Scientist: The target is a DUF2187 domain-containing protein from Lacticaseibacillus.

Target sequence: MAKITVQPGDVLTAKVHEDMKKQFKGKVMKNYEHAAMLEITEFDAATDGPNIPELNGRIVVSLKNVRAVNGKRVAKGDEVVPVPTEEPETPMRKRA

Starting binder sequence: SFKAEKERMIRDINRMLDYLESDKNEEEEEMVVDEPIKRAKRAVKRAKKSKKASKKEVKILERMVKRMERNKAIIDPKNQ

Computed backbone of the complex, before any changes:
Amino acid sequence: MAKITVQPGDVLTAKVHEDMKKQFKGKVMKNYEHAAMLEITEFDAATDGPNIPELNGRIVVSLKNVRAVNGKRVAKGDEVVPVPTEEPETPMRKRA
Amino acid sequence: SFKAEKERMIRDINRMLDYLESDKNEEEEEMVVDEPIKRAKRAVKRAKKSKKASKKEVKILERMVKRMERNKAIIDPKNQ
């Protein structure tokens, strides 16, 4: 079992059957303890296009529904978690 | 009307998302999350009672209420 971290700016592939019929991609806007708010970047236009205006291009997803992070598939048994606050291992030039 | 109710709910959802994206404030949660959800539920009830909105339109409003509730629930891990 591996822990896969996510942080703002990461691109997630997710499937959330209540709001979207097909899986979609979104860029992380903000992490929460068990969820992420995504700016939707790719979706199946034929099936989910009508839903996008109602969402204003934003969706909150449970991290349990994440299928891939930055193109790397989340394997069965892996856990997707937010990056720990206050513990970057290297200095970051960006604050956003 | 259905269009007016839908537009209001979209604005309320956007305000809820802005609140959730920002540094959350406990006092604002009632105004930005709980009250809009209650208002949205009343709008659905009015739409069903008046019968001016079609069944499809009512289902759209109901889906929007469920989205508001899910947004609240997903972010608050205390709900198990």

Colleague: All the structures and binding effects here come from computation, not measurement.

Scientist: The first candidate mutates the binder with D18P, L20G and R67I. What do the original residues touch?

Colleague: D18 forms a salt bridge with target R58, L20's backbone hydrogen-bonds to target Y32, and R67 pairs with target D19 and E54 while resting against L55. Predicted binding is greatly reduced, and no reliable pose emerges. Lost charge pairs or a disturbed backbone could be responsible.

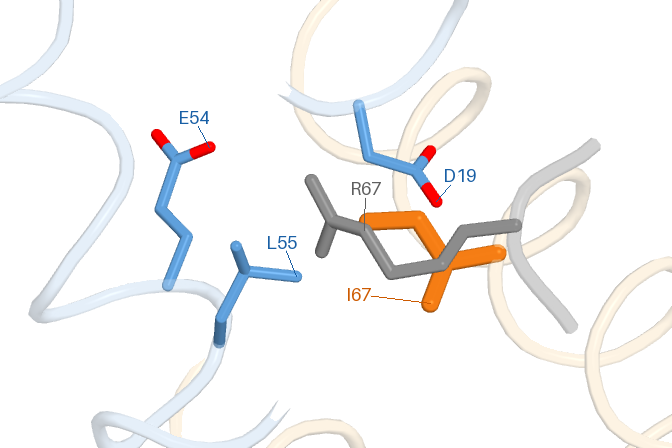
R67I beside target D19, E54 and L55, with the old side chain gray, the new one orange and target residues blue. Dashes in these pictures mark polar contacts in a single prediction; the text counts only contacts that most of the models share.

Scientist: What about E21F, K24P and M64I?

Colleague: Of these, only E21, in a loop, steadily engages the target, through K30, Y32, M37 and R58. Predicted binding improves, making this the best design so far. F21 lies against target M29, K30 and M37, P24 grazes K30, and I64 has no steady partner. The methionines may welcome a nonpolar neighbor, but no mutation can be credited alone.

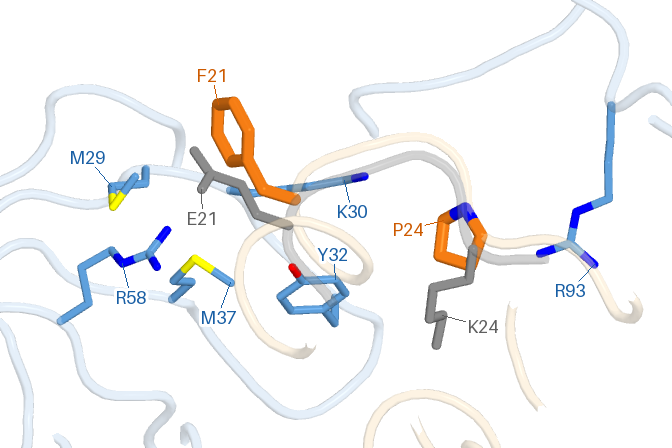
E21F and K24P with target M29, K30, Y32, M37, R58 and R93.

Scientist: And E57N, in the third helix?

Colleague: E57 has no lasting target contact. Predicted binding is essentially unchanged, probably because N57 has none either. We keep E57.

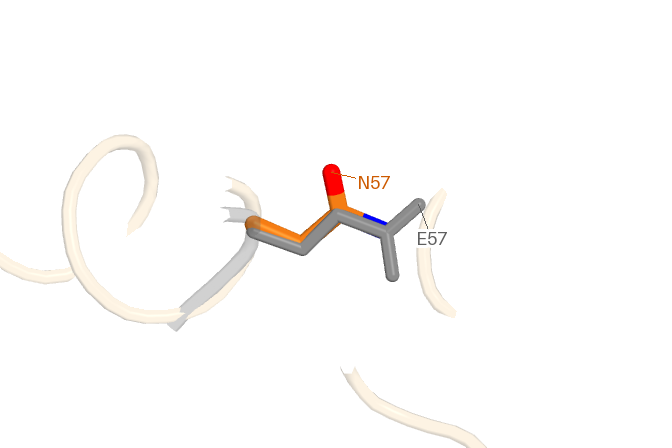
E57N, with no target residue near enough to draw.

Scientist: What does L17K do in the first helix?

Colleague: L17 sits against target M37 and R58. Predicted binding stays about level, so leucine remains. Lysine preserves that packing and hydrogen-bonds to the backbone of target L55 and R58, but its positive charge near R58 may offset the gain.

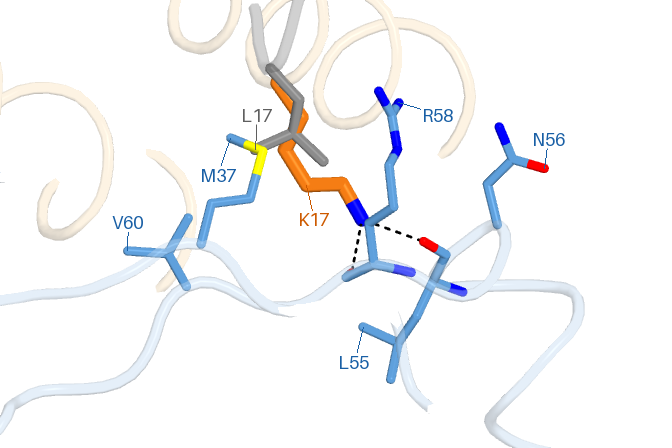
L17K with target M37, L55, N56, R58 and V60.

Scientist: Suppose L17K comes with K6Y and N71I.

Colleague: L17 packs as before, K6 has a salt bridge to target E54, and N71 only brushes target V60. Together they improve predicted binding, and all three are carried forward. K17 again reaches the target backbone, Y6 packs against and hydrogen-bonds to E54, and I71 gives V60 a nonpolar partner. Since L17K alone was neutral, the other mutations probably contribute.

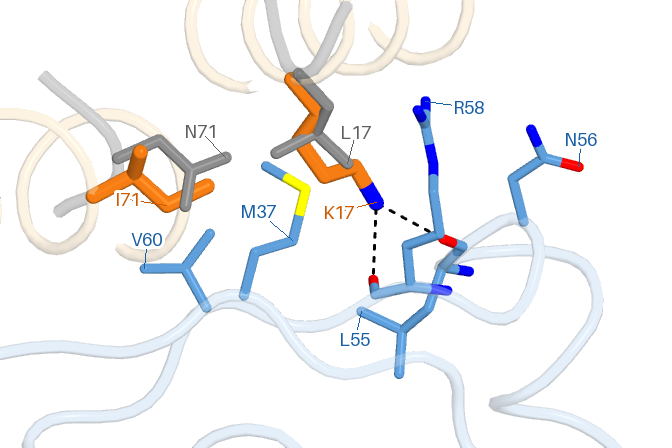
L17K and N71I with target M37, L55, N56, R58 and V60.

Scientist: How does D76F fare?

Colleague: D76, in a loop after the third helix, makes no steady target contact. Predicted binding is improved, and F76 joins the best design so far. It has no steady partner either, so the contacts leave this unexplained.

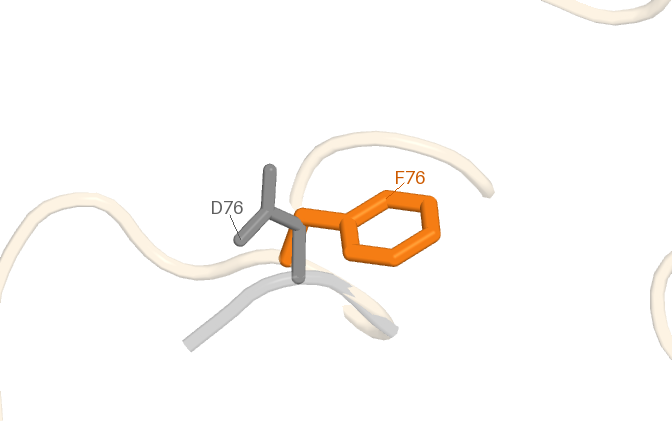
D76F, with no target residue within drawing range.

Scientist: What happens with Y6H?

Colleague: Y6 both packs against and hydrogen-bonds to target E54. Histidine reduces predicted binding. It retains the hydrogen bond but loses the packing, suggesting the larger ring is useful here.

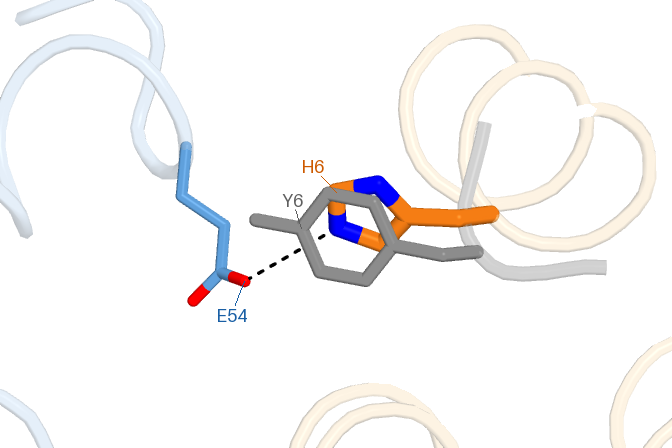
Y6H beside target E54.

Scientist: Next are P24E, R63N and I71T together.

Colleague: P24 grazes target K30, R63 pairs with target E54, and I71 leans on target V60. Predicted binding is sharply reduced. E24 and N63 have no steady contacts, while T71 still meets V60. Losing the salt bridge and placing a polar group by valine are both plausible costs.

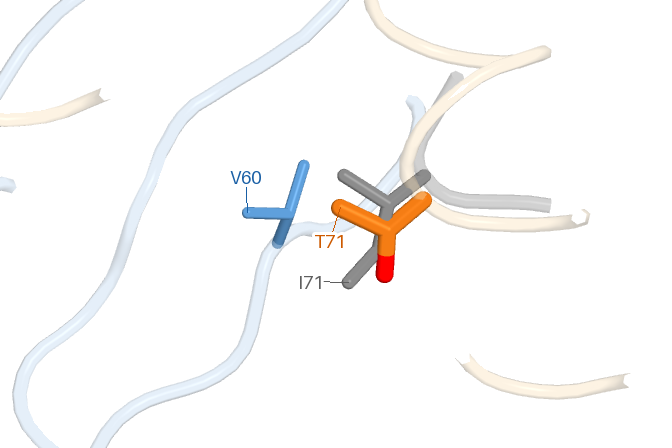
I71T beside target V60.

Scientist: And Y6K, K17I and F21L?

Colleague: Y6 holds target E54, K17 meets target L55, M37 and R58, and F21 covers target M29, K30 and M37. The predicted reduction in binding is large. K6 forms a salt bridge with E54, but I17 cannot hydrogen-bond to the target backbone and L21 loses K30. Binder N14 also loses its backbone bond to target R58. The cost may be shared.

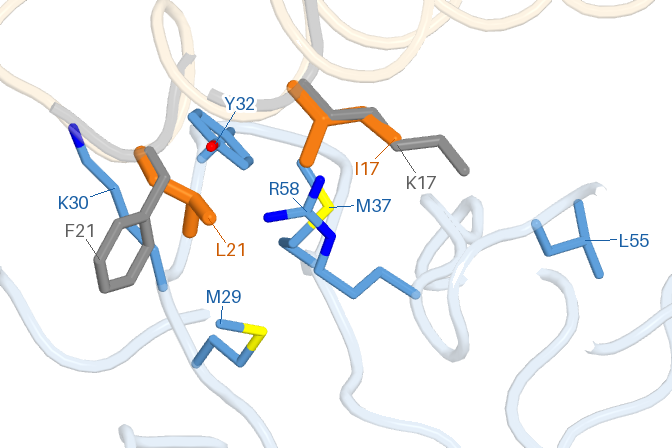
F21L and K17I with target M29, K30, Y32, M37, L55 and R58.

Scientist: What if Y6K comes with K17M and F76N instead?

Colleague: Y6 and K17 start with those same contacts, and F76 with no steady ones. Predicted binding is reduced. K6 pairs with target E54, and N76 stays unengaged. M17 spreads across target M37, R58, I59 and V60 without lysine's hydrogen bonds. The extra packing apparently cannot make up for the combined losses.

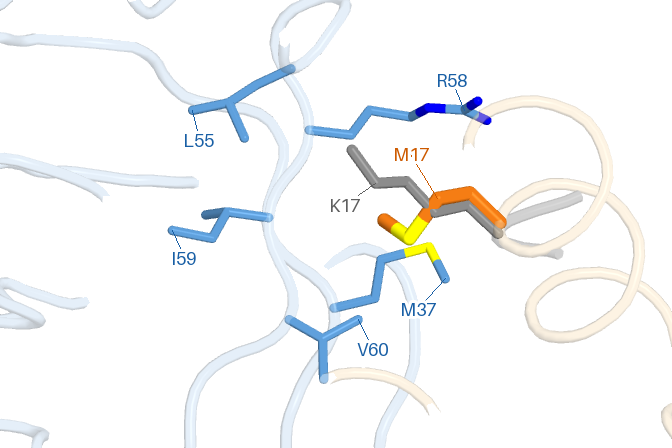
K17M with target M37, L55, R58, I59 and V60.

Scientist: And Y6K alone?

Colleague: That removes tyrosine's packing and hydrogen bond at target E54, and reduces predicted binding. K6 supplies only a salt bridge. As with histidine, a polar link seems worth less here than one backed by a ring's packing.

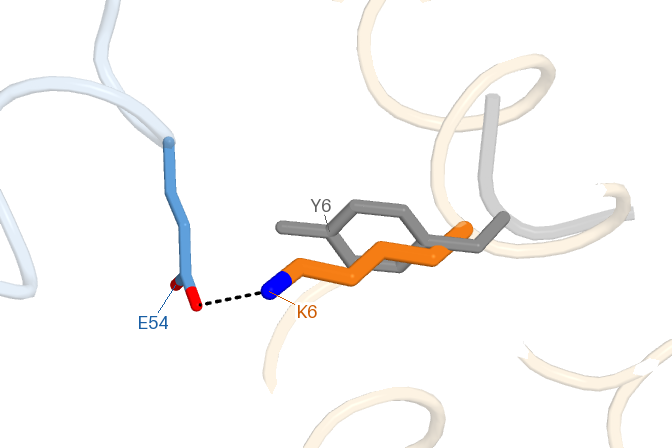
Y6K beside target E54.

Scientist: What about I74V, in the third helix?

Colleague: I74 rests on target A35, V61 and S62. Predicted binding is about the same, and isoleucine stays. Valine still reaches A35 and S62, which appears sufficient.

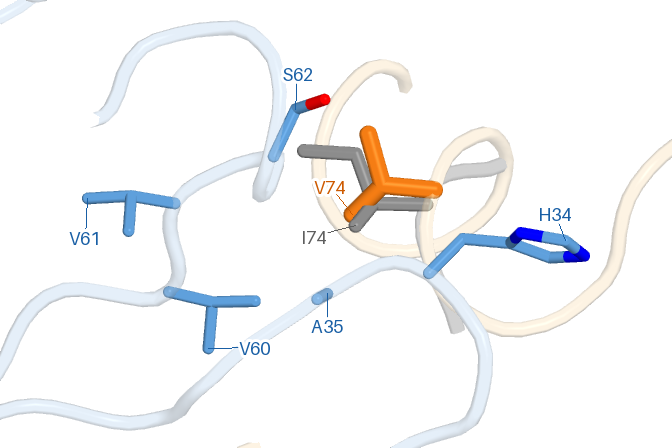
I74V with target H34, A35, V60, V61 and S62.

Scientist: How does N14Q compare?

Colleague: N14, in the first helix, packs against target N56 and has a backbone hydrogen bond with target R58. Glutamine leaves predicted binding reduced. It keeps both contacts and adds hydrogen bonds to R58 and the backbone of target E54, while binder R67 loses its packing on target D19. The longer side chain may fit less comfortably despite the added bonds.

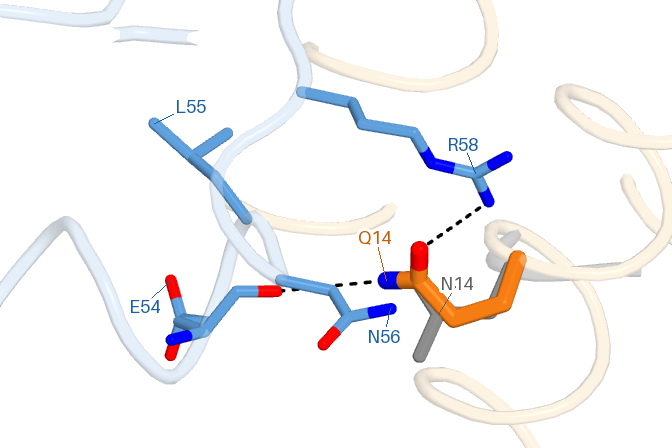
N14Q with target E54, L55, N56 and R58.

Scientist: Then N14T, L20V and F21Q together?

Colleague: N14 meets target N56 and R58, L20 makes backbone hydrogen bonds with target K30 and Y32, and F21 covers target M29, K30 and M37. Predicted binding is heavily reduced. With no trustworthy pose, the cause cannot be traced.

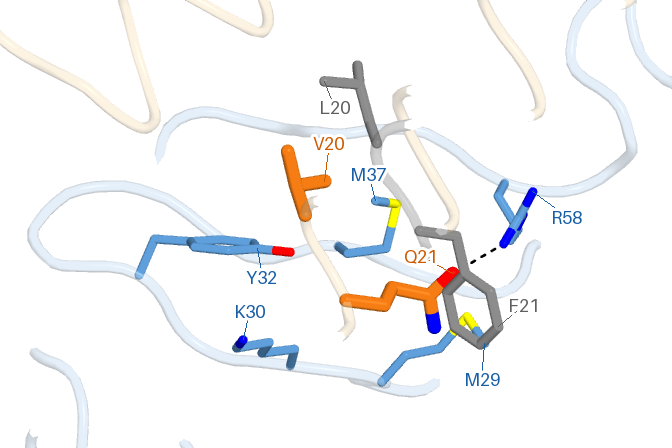
F21Q and L20V with target M29, K30, Y32, M37 and R58.

Scientist: What does I10V do?

Colleague: I10, in the first helix, only skims target E54. Predicted binding is reduced. Valine skims it too, so the contacts offer no explanation.

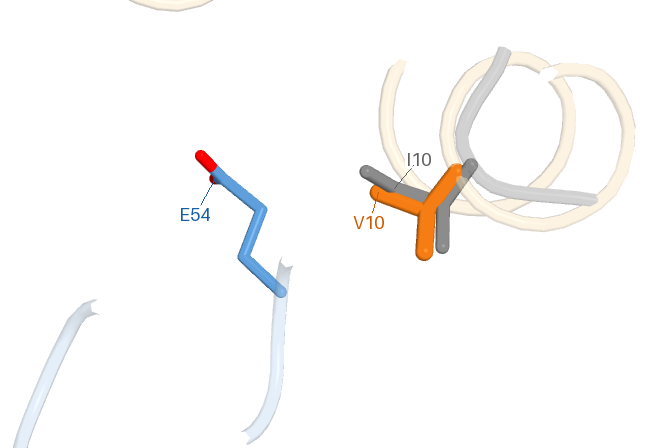
I10V near target E54.

Scientist: And F21P?

Colleague: F21 has its packing on target M29, K30 and M37, plus a backbone bond to K30. Proline improves predicted binding, giving a new best design so far. P21 merely grazes target Y32, and binder Y6 leaves target E54. However, binder R67 gains hydrogen bonds to target N51 and the D19 backbone, and binder R70 to the target E18 backbone. A stiffer loop may seat the third helix better.

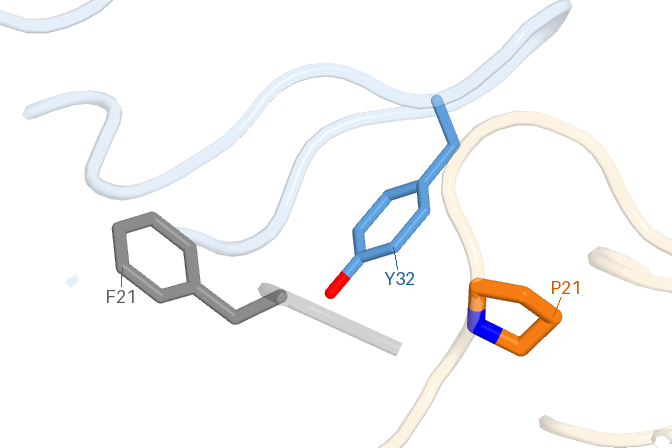
F21P near target Y32, with the old binder overlaid on the new pose.

Scientist: What about K17Q?

Colleague: K17 packs against target M37 and R58 and hydrogen-bonds to the backbone of L55 and R58. Predicted binding is greatly reduced, and the pose shifts. Q17 keeps only the packing. Binder Y6 returns to target E54, but binder N14 loses its bond to R58, and R67 loses its new hydrogen bonds. Lysine may anchor this arrangement.

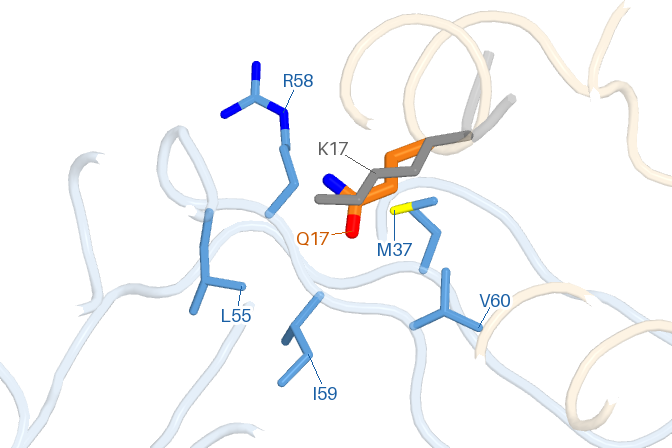
K17Q with target M37, L55, R58, I59 and V60.

Scientist: And K17T?

Colleague: Starting from those same lysine contacts, predicted binding is again much reduced. T17 reaches only target M37, and binder N14 and R67 lose the same bonds. Lysine's reach and charged tip seem important with P21, although leucine did about as well in an earlier design.

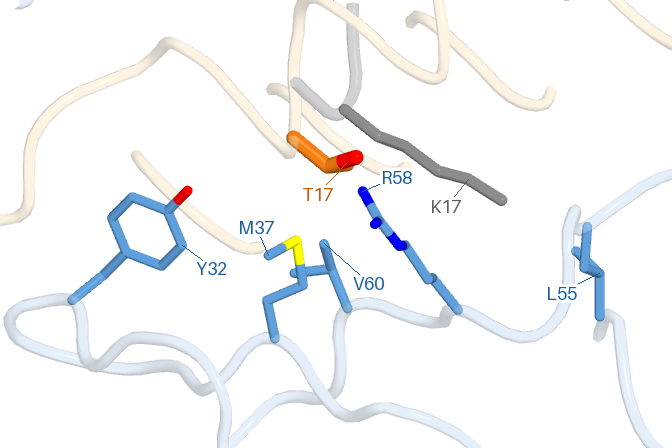
K17T with target Y32, M37, L55, R58 and V60.

Scientist: Which design is best overall?

Colleague: The F21P candidate, whose predicted binding is greatly improved over the start, with a confidently modelled interface. It carries K6Y, L17K, E21P, K24P, M64I, N71I and D76F.

Its sequence: SFKAEYERMIRDINRMKDYLPSDPNEEEEEMVVDEPIKRAKRAVKRAKKSKKASKKEVKILERIVKRMERIKAIIFPKNQ

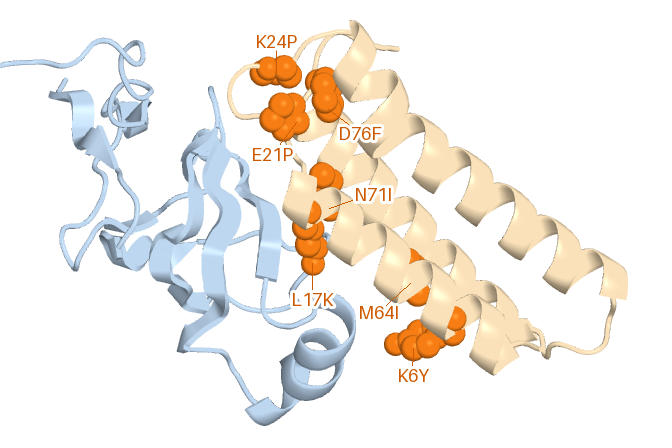
The final complex, with the target pale blue, the binder pale orange and the changed side chains as orange spheres.

Scientist: So what does this target want from a binder?

Colleague: The predictions favor N14, K17 and D18 around target R58, with lysine reaching the backbone and aspartate pairing with the charge. In the loop, they favor L20 against target K30 and Y32, followed by proline. On the third helix, R63, R67 and R70 meet the acidic target E54 and D19, while I71, I74 and I75 give target V60 nonpolar cover. Most of those third-helix preferences rest on contacts or combined mutations, and valine also serves at 74.

I10 and F76 are favored for unclear reasons, and Y6 helped before the loop changed. The predictions argue against glutamine or threonine at 17, glutamine at 14, valine at 10, and combinations that strip the arginines' salt bridges.